Client: What surface does this antibody Fv cover on its target, a helix-turn-helix protein from Bacillota?

The target sequence is: MNRIDVIRLKKGLSYGFIAKEAGLTPAYICYLAKGKRTNPSLEAMQKISSALGERVERVFKLNEEREVS

The starting design is: VH: EVQLVQSGAEVKKPGASVKVSCKASGYTFTDHLMHWVRQAPGQGLEWIGYIDPDDGDTTYARKFQGRVTMTADTSTSTVYMELSSLRSEDTAVYYCARDLKPERTAFAYWGQGTLVTVSS VL: DVQVTQSPSSLSASVGDRVTITCRSSQSLLTIDGINQLSWYLHKPGKAPQLLIYEASKRASGVPDRFSGSGSGTDFTLTISSLQPEDFATYYCQQTFDFPFTFGQGTKVEIK

Consultant: It covers target Gly23 through Arg37, plus Glu43 and Lys47. A helix presents Pro26, Ala27, Cys30 and Tyr31 for packing, beside a basic patch of Lys34, Lys36 and Arg37. Binder residues carry a VH or VL label and are numbered sequentially along each chain. All structures and binding changes here come from a computational model's assessment of each variant, with nothing measured.

Client: With the starting design as the template, is VH His32Phe likely to gain or lose affinity?

Consultant: Likely neither; predicted affinity holds. Histidine and phenylalanine at this CDR-H1 position both just graze target Tyr31, so exchanging one flat ring for another seems to add little. The template stays.

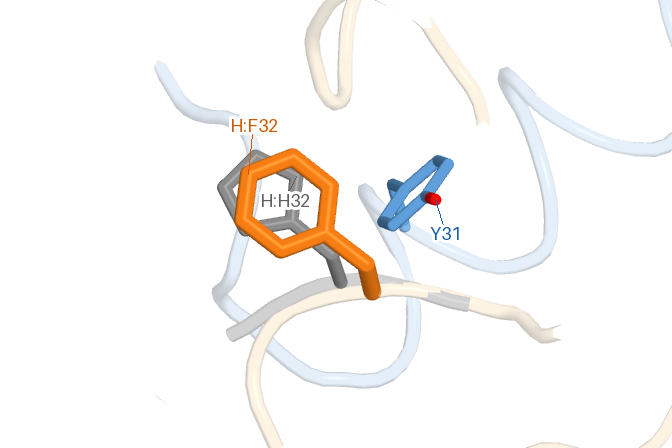
VH His32Phe is shown near target Tyr31, with the old side chain gray, the new one orange and the target blue. Here and below, any dashes link polar atoms that lie close in one sampled model; only those that persist from model to model count as bonds in the text.

Client: Does VH Leu33Asp help or hurt?

Consultant: It hurts, by prediction. This CDR-H1 leucine rests against target Cys30 and Tyr31 and makes a backbone hydrogen bond to Tyr31. The aspartate variant cannot be placed reliably, so its contacts are unknown, but a charge plausibly suits this nonpolar patch poorly.

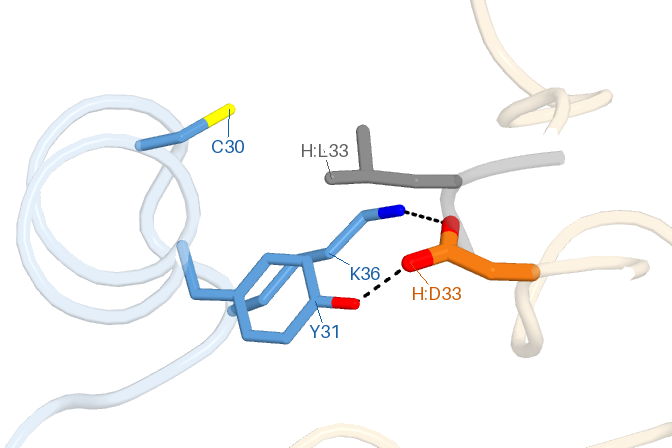
VH Leu33Asp is shown with target Cys30, Tyr31 and Lys36.

Client: How does VL Phe99Trp bind compared with the template?

Consultant: It is predicted to bind more tightly, and becomes the template. Both rings at this CDR-L3 position lie against target Pro26. Aromatic faces pair well with proline, and the larger indole may cover it better.

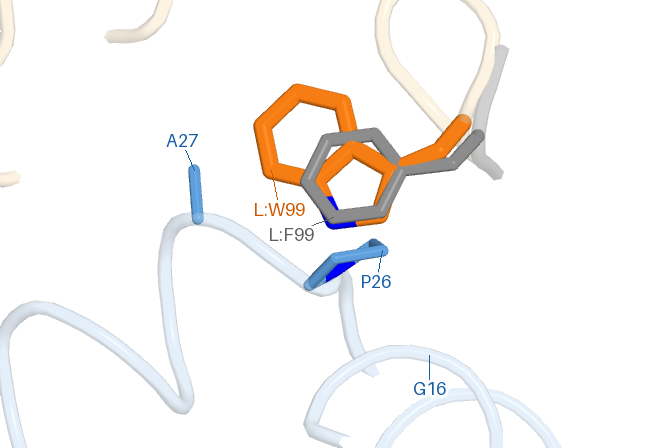
VL Phe99Trp is shown with target Gly16, Pro26 and Ala27.

Client: With VH Glu103Asp, would the binder hold on more firmly?

Consultant: No, about as firmly as before, in the model. The CDR-H3 glutamate leans on target Arg37; aspartate keeps that contact and adds a salt bridge. Competition from water may offset the ion pair's value. Glutamate stays.

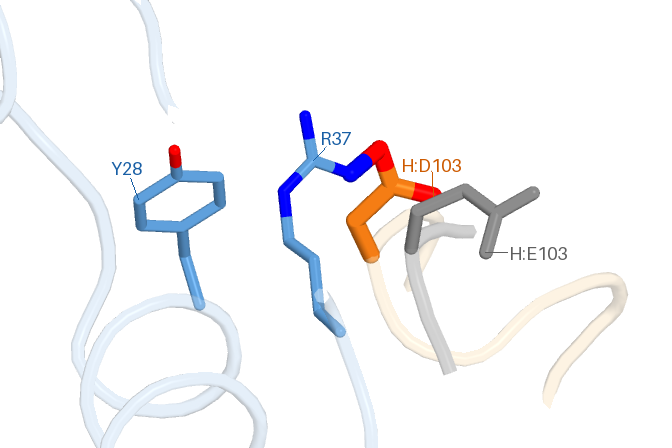
VH Glu103Asp is shown with target Tyr28 and Arg37.

Client: Does VH Leu33Val improve on the template?

Consultant: No, predicted binding declines. Valine still meets target Tyr31 but loses the Cys30 contact and the backbone hydrogen bond, and VH Asp99 stops packing against Tyr31. The shorter, beta-branched side chain probably cannot span the patch as leucine does.

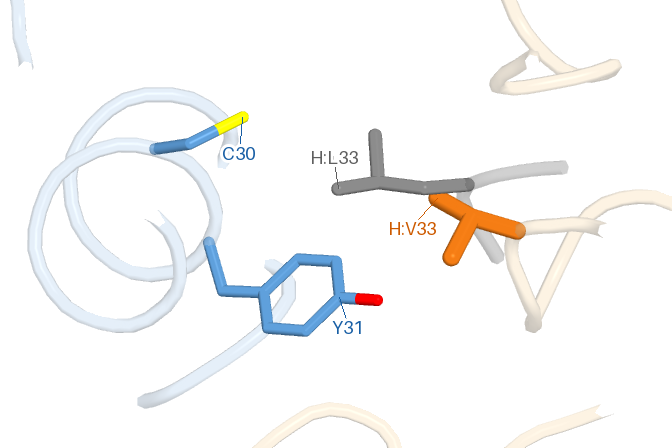
VH Leu33Val is shown with target Cys30 and Tyr31.

Client: Any binding benefit from VL Asp33Val?

Consultant: None; it is a predicted liability. This CDR-L1 aspartate lightly brushes target Leu24, Tyr28 and Ser41, whereas valine reaches only Leu24. A polar group may suit the two nearby hydroxyls better, though such faint contacts make that tentative.

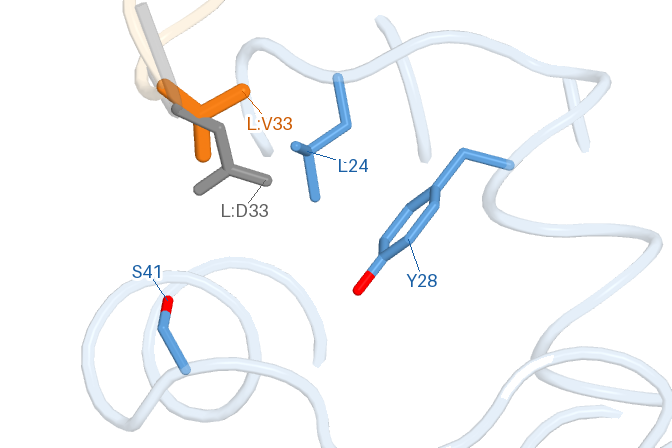
VL Asp33Val is shown with target Leu24, Tyr28 and Ser41.

Client: Is VH Leu33Tyr likely to gain or lose affinity?

Consultant: It is expected to lose affinity. Tyrosine keeps the packing against target Cys30 and Tyr31 but gives up the backbone hydrogen bond. Tyr31 also gains a backbone hydrogen bond with VH Pro102 and loses its packing with VH Asp99. The bulky ring seems to rearrange a site that leucine already fits.

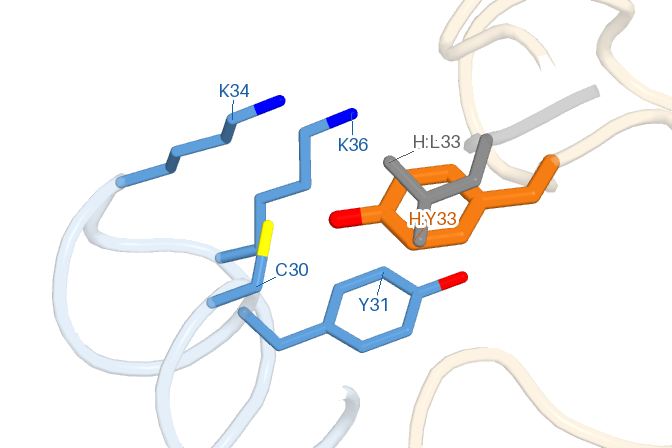
VH Leu33Tyr is shown with target Cys30, Tyr31, Lys34 and Lys36.

Client: Does the mutation VH Asp54Ile help or hurt?

Consultant: Neither, as modelled. Isoleucine at this CDR-H2 position still lies against target Lys36 but cannot form aspartate's salt bridge. VH Asp52 also pairs with that lysine, which may make the bridge dispensable. The template is unchanged.

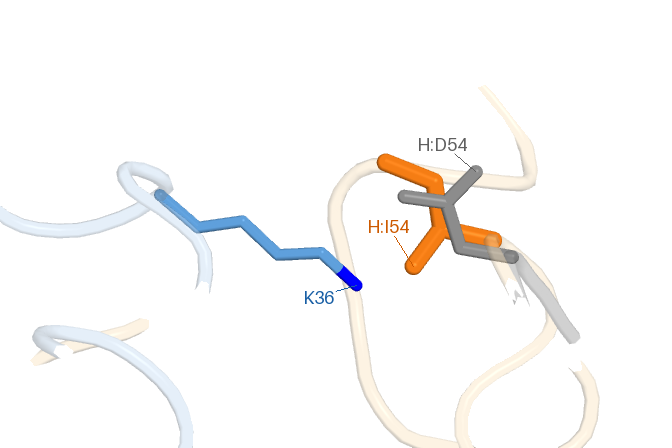
VH Asp54Ile is shown with target Lys36.

Client: How does VH Thr30Asn compare with the template?

Consultant: It is predicted to bind much as the template does, so threonine stays. Either residue at this CDR-H1 position makes a backbone hydrogen bond to target Lys36, an interaction that apparently depends little on the side chain.

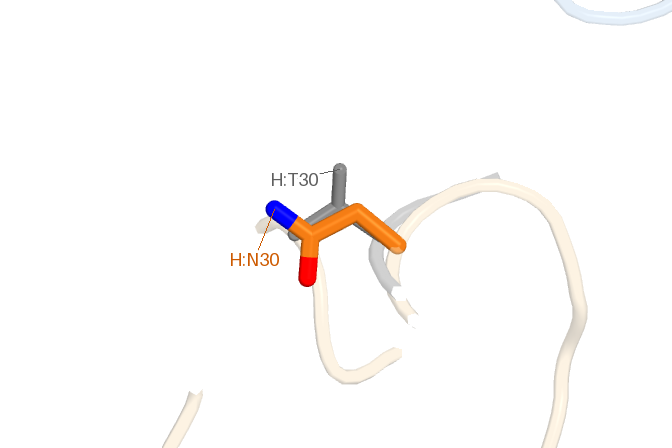
VH Thr30Asn is shown with no target residue close enough to draw.

Client: Would VL Asp33Phe give a firmer hold?

Consultant: No, the computed hold is less firm. Phenylalanine turns light contacts with target Leu24 and Tyr28 into real packing, but the touch on Ser41 goes, as does VH Asp99's packing against target Tyr31. Since valine also loses here, the site may prefer aspartate's polarity or charge to extra hydrophobic contact.

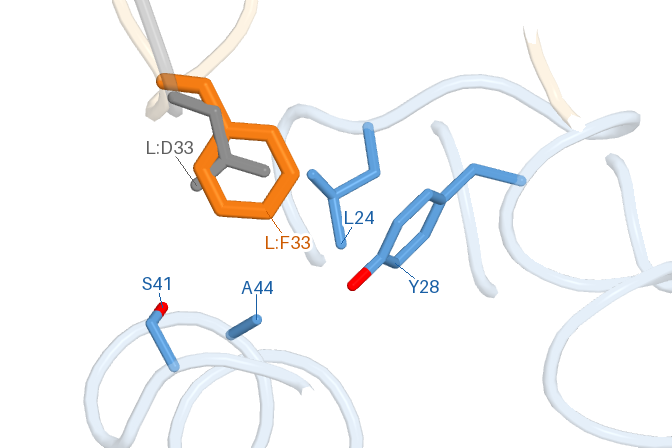
VL Asp33Phe is shown with target Leu24, Tyr28, Ser41 and Ala44.

Client: Does binding improve in the VH Asp55Tyr trial?

Consultant: No, it is predicted to decline. The CDR-H2 aspartate forms a salt bridge with target Lys34, while tyrosine finds no lasting contact. That charge appears to matter even though VH Asp52 and VH Asp57 pair with the same lysine.

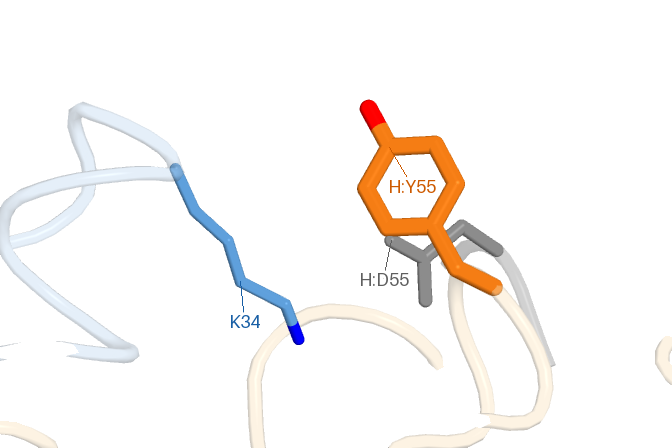
VH Asp55Tyr is shown with target Lys34.

Client: Any benefit from VH Pro102Ala?

Consultant: No benefit and no harm are predicted, and proline stays. Alanine in CDR-H3 rests on target Tyr31 as proline does. VH Asp99 again loses its packing against Tyr31, which suggests that this loss alone does not explain the earlier declines.

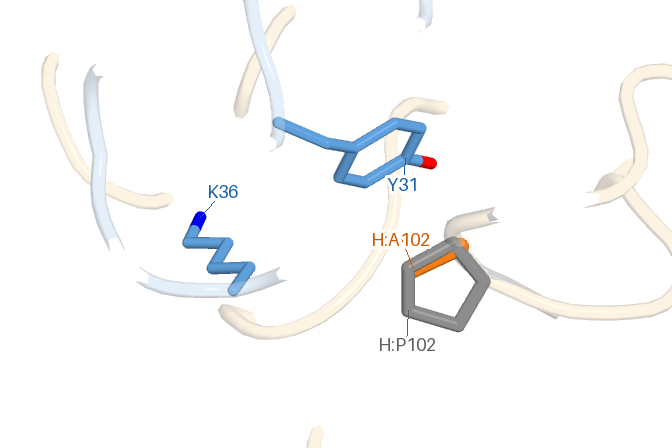
VH Pro102Ala is shown with target Tyr31 and Lys36.

Client: Is VL Phe101Tyr likely to gain or lose affinity?

Consultant: It is predicted to gain a great deal, and becomes the template. Phenylalanine at this CDR-L3 position has no persistent target contact, and tyrosine only grazes target Ala27. So faint a contact does not explain so large a gain. The added hydroxyl might help position the neighbouring loops, but that is conjecture.

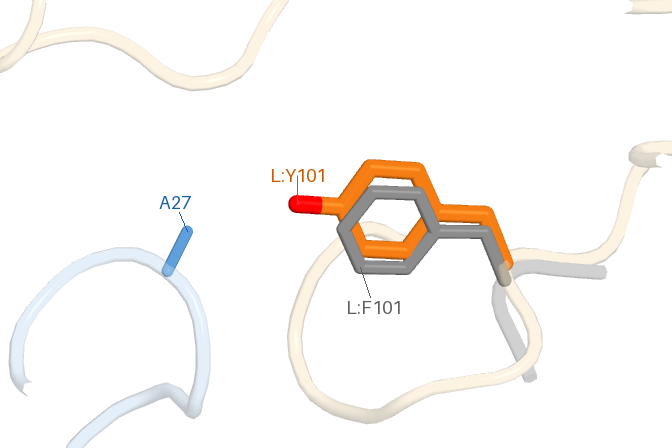
VL Phe101Tyr is shown with target Ala27.

Client: Does VL Asp98Met help or hurt?

Consultant: Neither, by prediction. Both residues merely skim target Pro26, so this CDR-L3 position seems too peripheral to distinguish an acid from a flexible nonpolar chain. Aspartate stays.

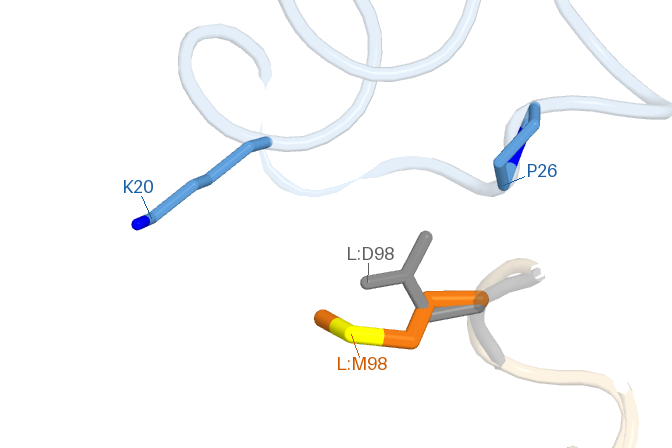
VL Asp98Met is shown with target Lys20 and Pro26.

Client: How does VH Tyr50Gly bind relative to the template?

Consultant: More weakly, in the model. The CDR-H2 tyrosine lightly touches target Tyr15 and Cys30, and glycine keeps neither contact. Removing the ring may leave a gap or loosen the loop that carries the aspartates.

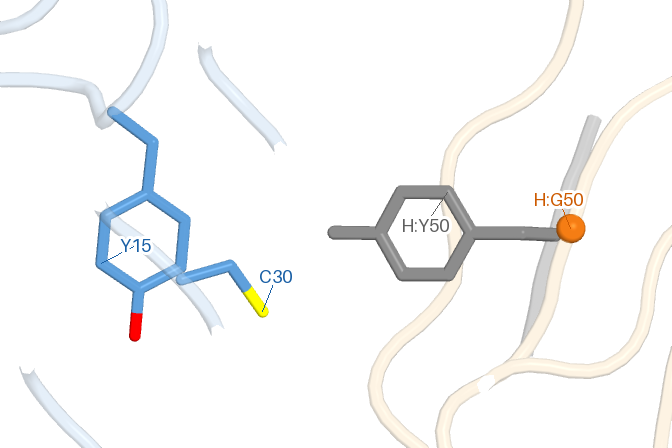
VH Tyr50Gly is shown with target Tyr15 and Cys30.

Client: Would the binder hold on more firmly with VL Trp99Met?

Consultant: No, far less firmly, according to the prediction. In the current template, tryptophan lies against both target Tyr15 and Pro26, while methionine keeps only Pro26. Together with the phenylalanine comparison, this suggests that the site rewards a broad, rigid aromatic face.

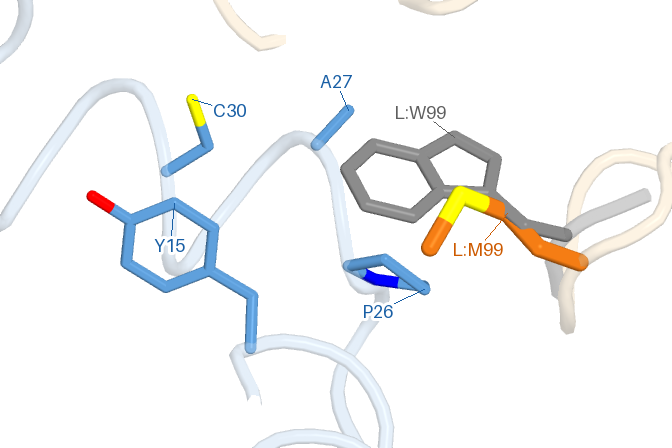
VL Trp99Met is shown with target Tyr15, Pro26, Ala27 and Cys30.

Client: Does VH His32Leu improve binding over the template?

Consultant: Yes, predicted binding improves, and this becomes the template. Leucine grazes target Tyr31, as histidine does, and also Lys36. New packing appears elsewhere: VH Asp57 against target Lys34, VH Pro102 against target Arg37, and VH Thr105 against target Tyr31. Meanwhile, VH Asp54 loses its packing and salt bridge with target Lys36. Because phenylalanine brings no gain here on the starting template, leucine's shape may matter more than its hydrophobicity, perhaps by letting nearby loops settle.

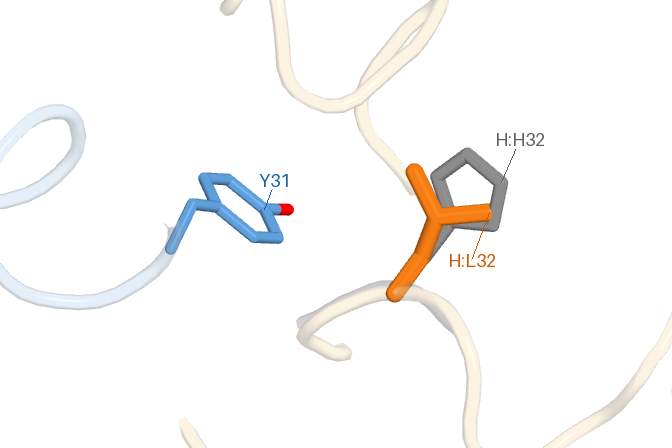
VH His32Leu is shown with target Tyr31.

Client: Any binding benefit from VH Asp57Glu?

Consultant: No benefit or harm is expected, so aspartate stays. Glutamate in CDR-H2 keeps the salt bridge to target Lys34 but not the packing. VH Asp54 regains its packing and bridge with target Lys36, while VH Pro102 no longer rests on target Arg37. These shifts may roughly cancel.

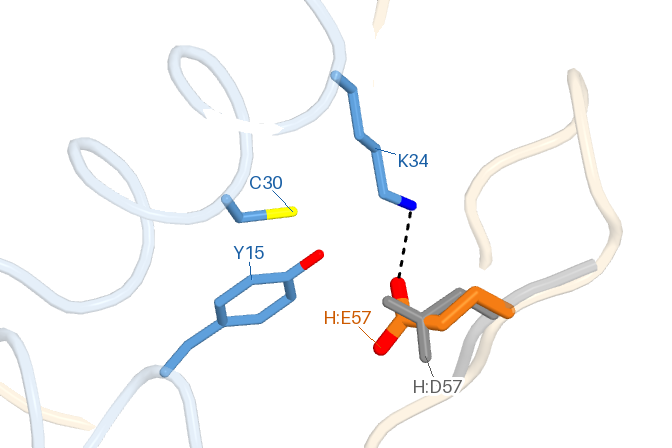
VH Asp57Glu is shown with target Tyr15, Cys30 and Lys34.

Client: Which design ranks best overall?

Consultant: The one carrying VH His32Leu, VL Phe99Trp and VL Phe101Tyr. It is predicted to bind far better than the start, and its interface is modelled with confidence.

Its sequence is: VH: EVQLVQSGAEVKKPGASVKVSCKASGYTFTDLLMHWVRQAPGQGLEWIGYIDPDDGDTTYARKFQGRVTMTADTSTSTVYMELSSLRSEDTAVYYCARDLKPERTAFAYWGQGTLVTVSS VL: DVQVTQSPSSLSASVGDRVTITCRSSQSLLTIDGINQLSWYLHKPGKAPQLLIYEASKRASGVPDRFSGSGSGTDFTLTISSLQPEDFATYYCQQTFDWPYTFGQGTKVEIK

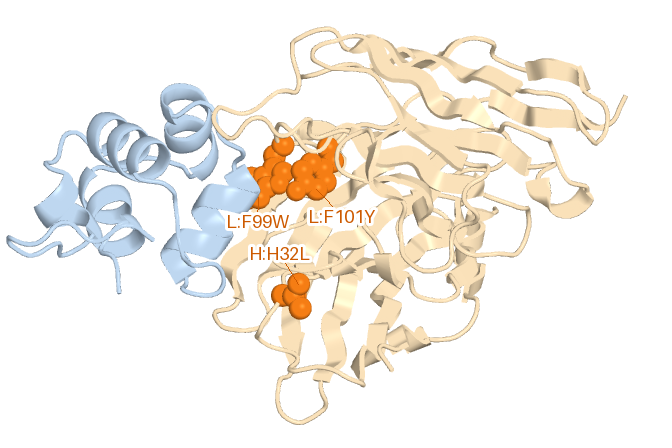
The whole final complex is shown with the target pale blue, the binder pale orange and the side chains that differ from the start as orange spheres.

Client: So what does this target want from a binder?

Consultant: The predictions favor closely fitted nonpolar side chains over the helical patch: tryptophan at VL 99 against target Tyr15, Pro26 and Ala27, and leucine at VH 33 against target Cys30 and Tyr31. They also favor acids around target Lys34, supplied by VH Asp52, Asp55 and Asp57, with glutamate tolerated at VH 57. VL Ile32 covers target Ala22 to Leu24, Glu43 and Lys47, though no trial tests it.

Lightly touching positions count too: the predictions prefer tyrosine at VL 101 and VH 50, leucine at VH 32 and aspartate at VL 33. They argue against aspartate, valine or tyrosine at VH 33, hydrophobic replacements at VL 33, methionine at VL 99, glycine at VH 50 and tyrosine at VH 55. Salt bridges need judging individually, since adding one to target Arg37 or removing one from target Lys36 leaves predicted binding about the same.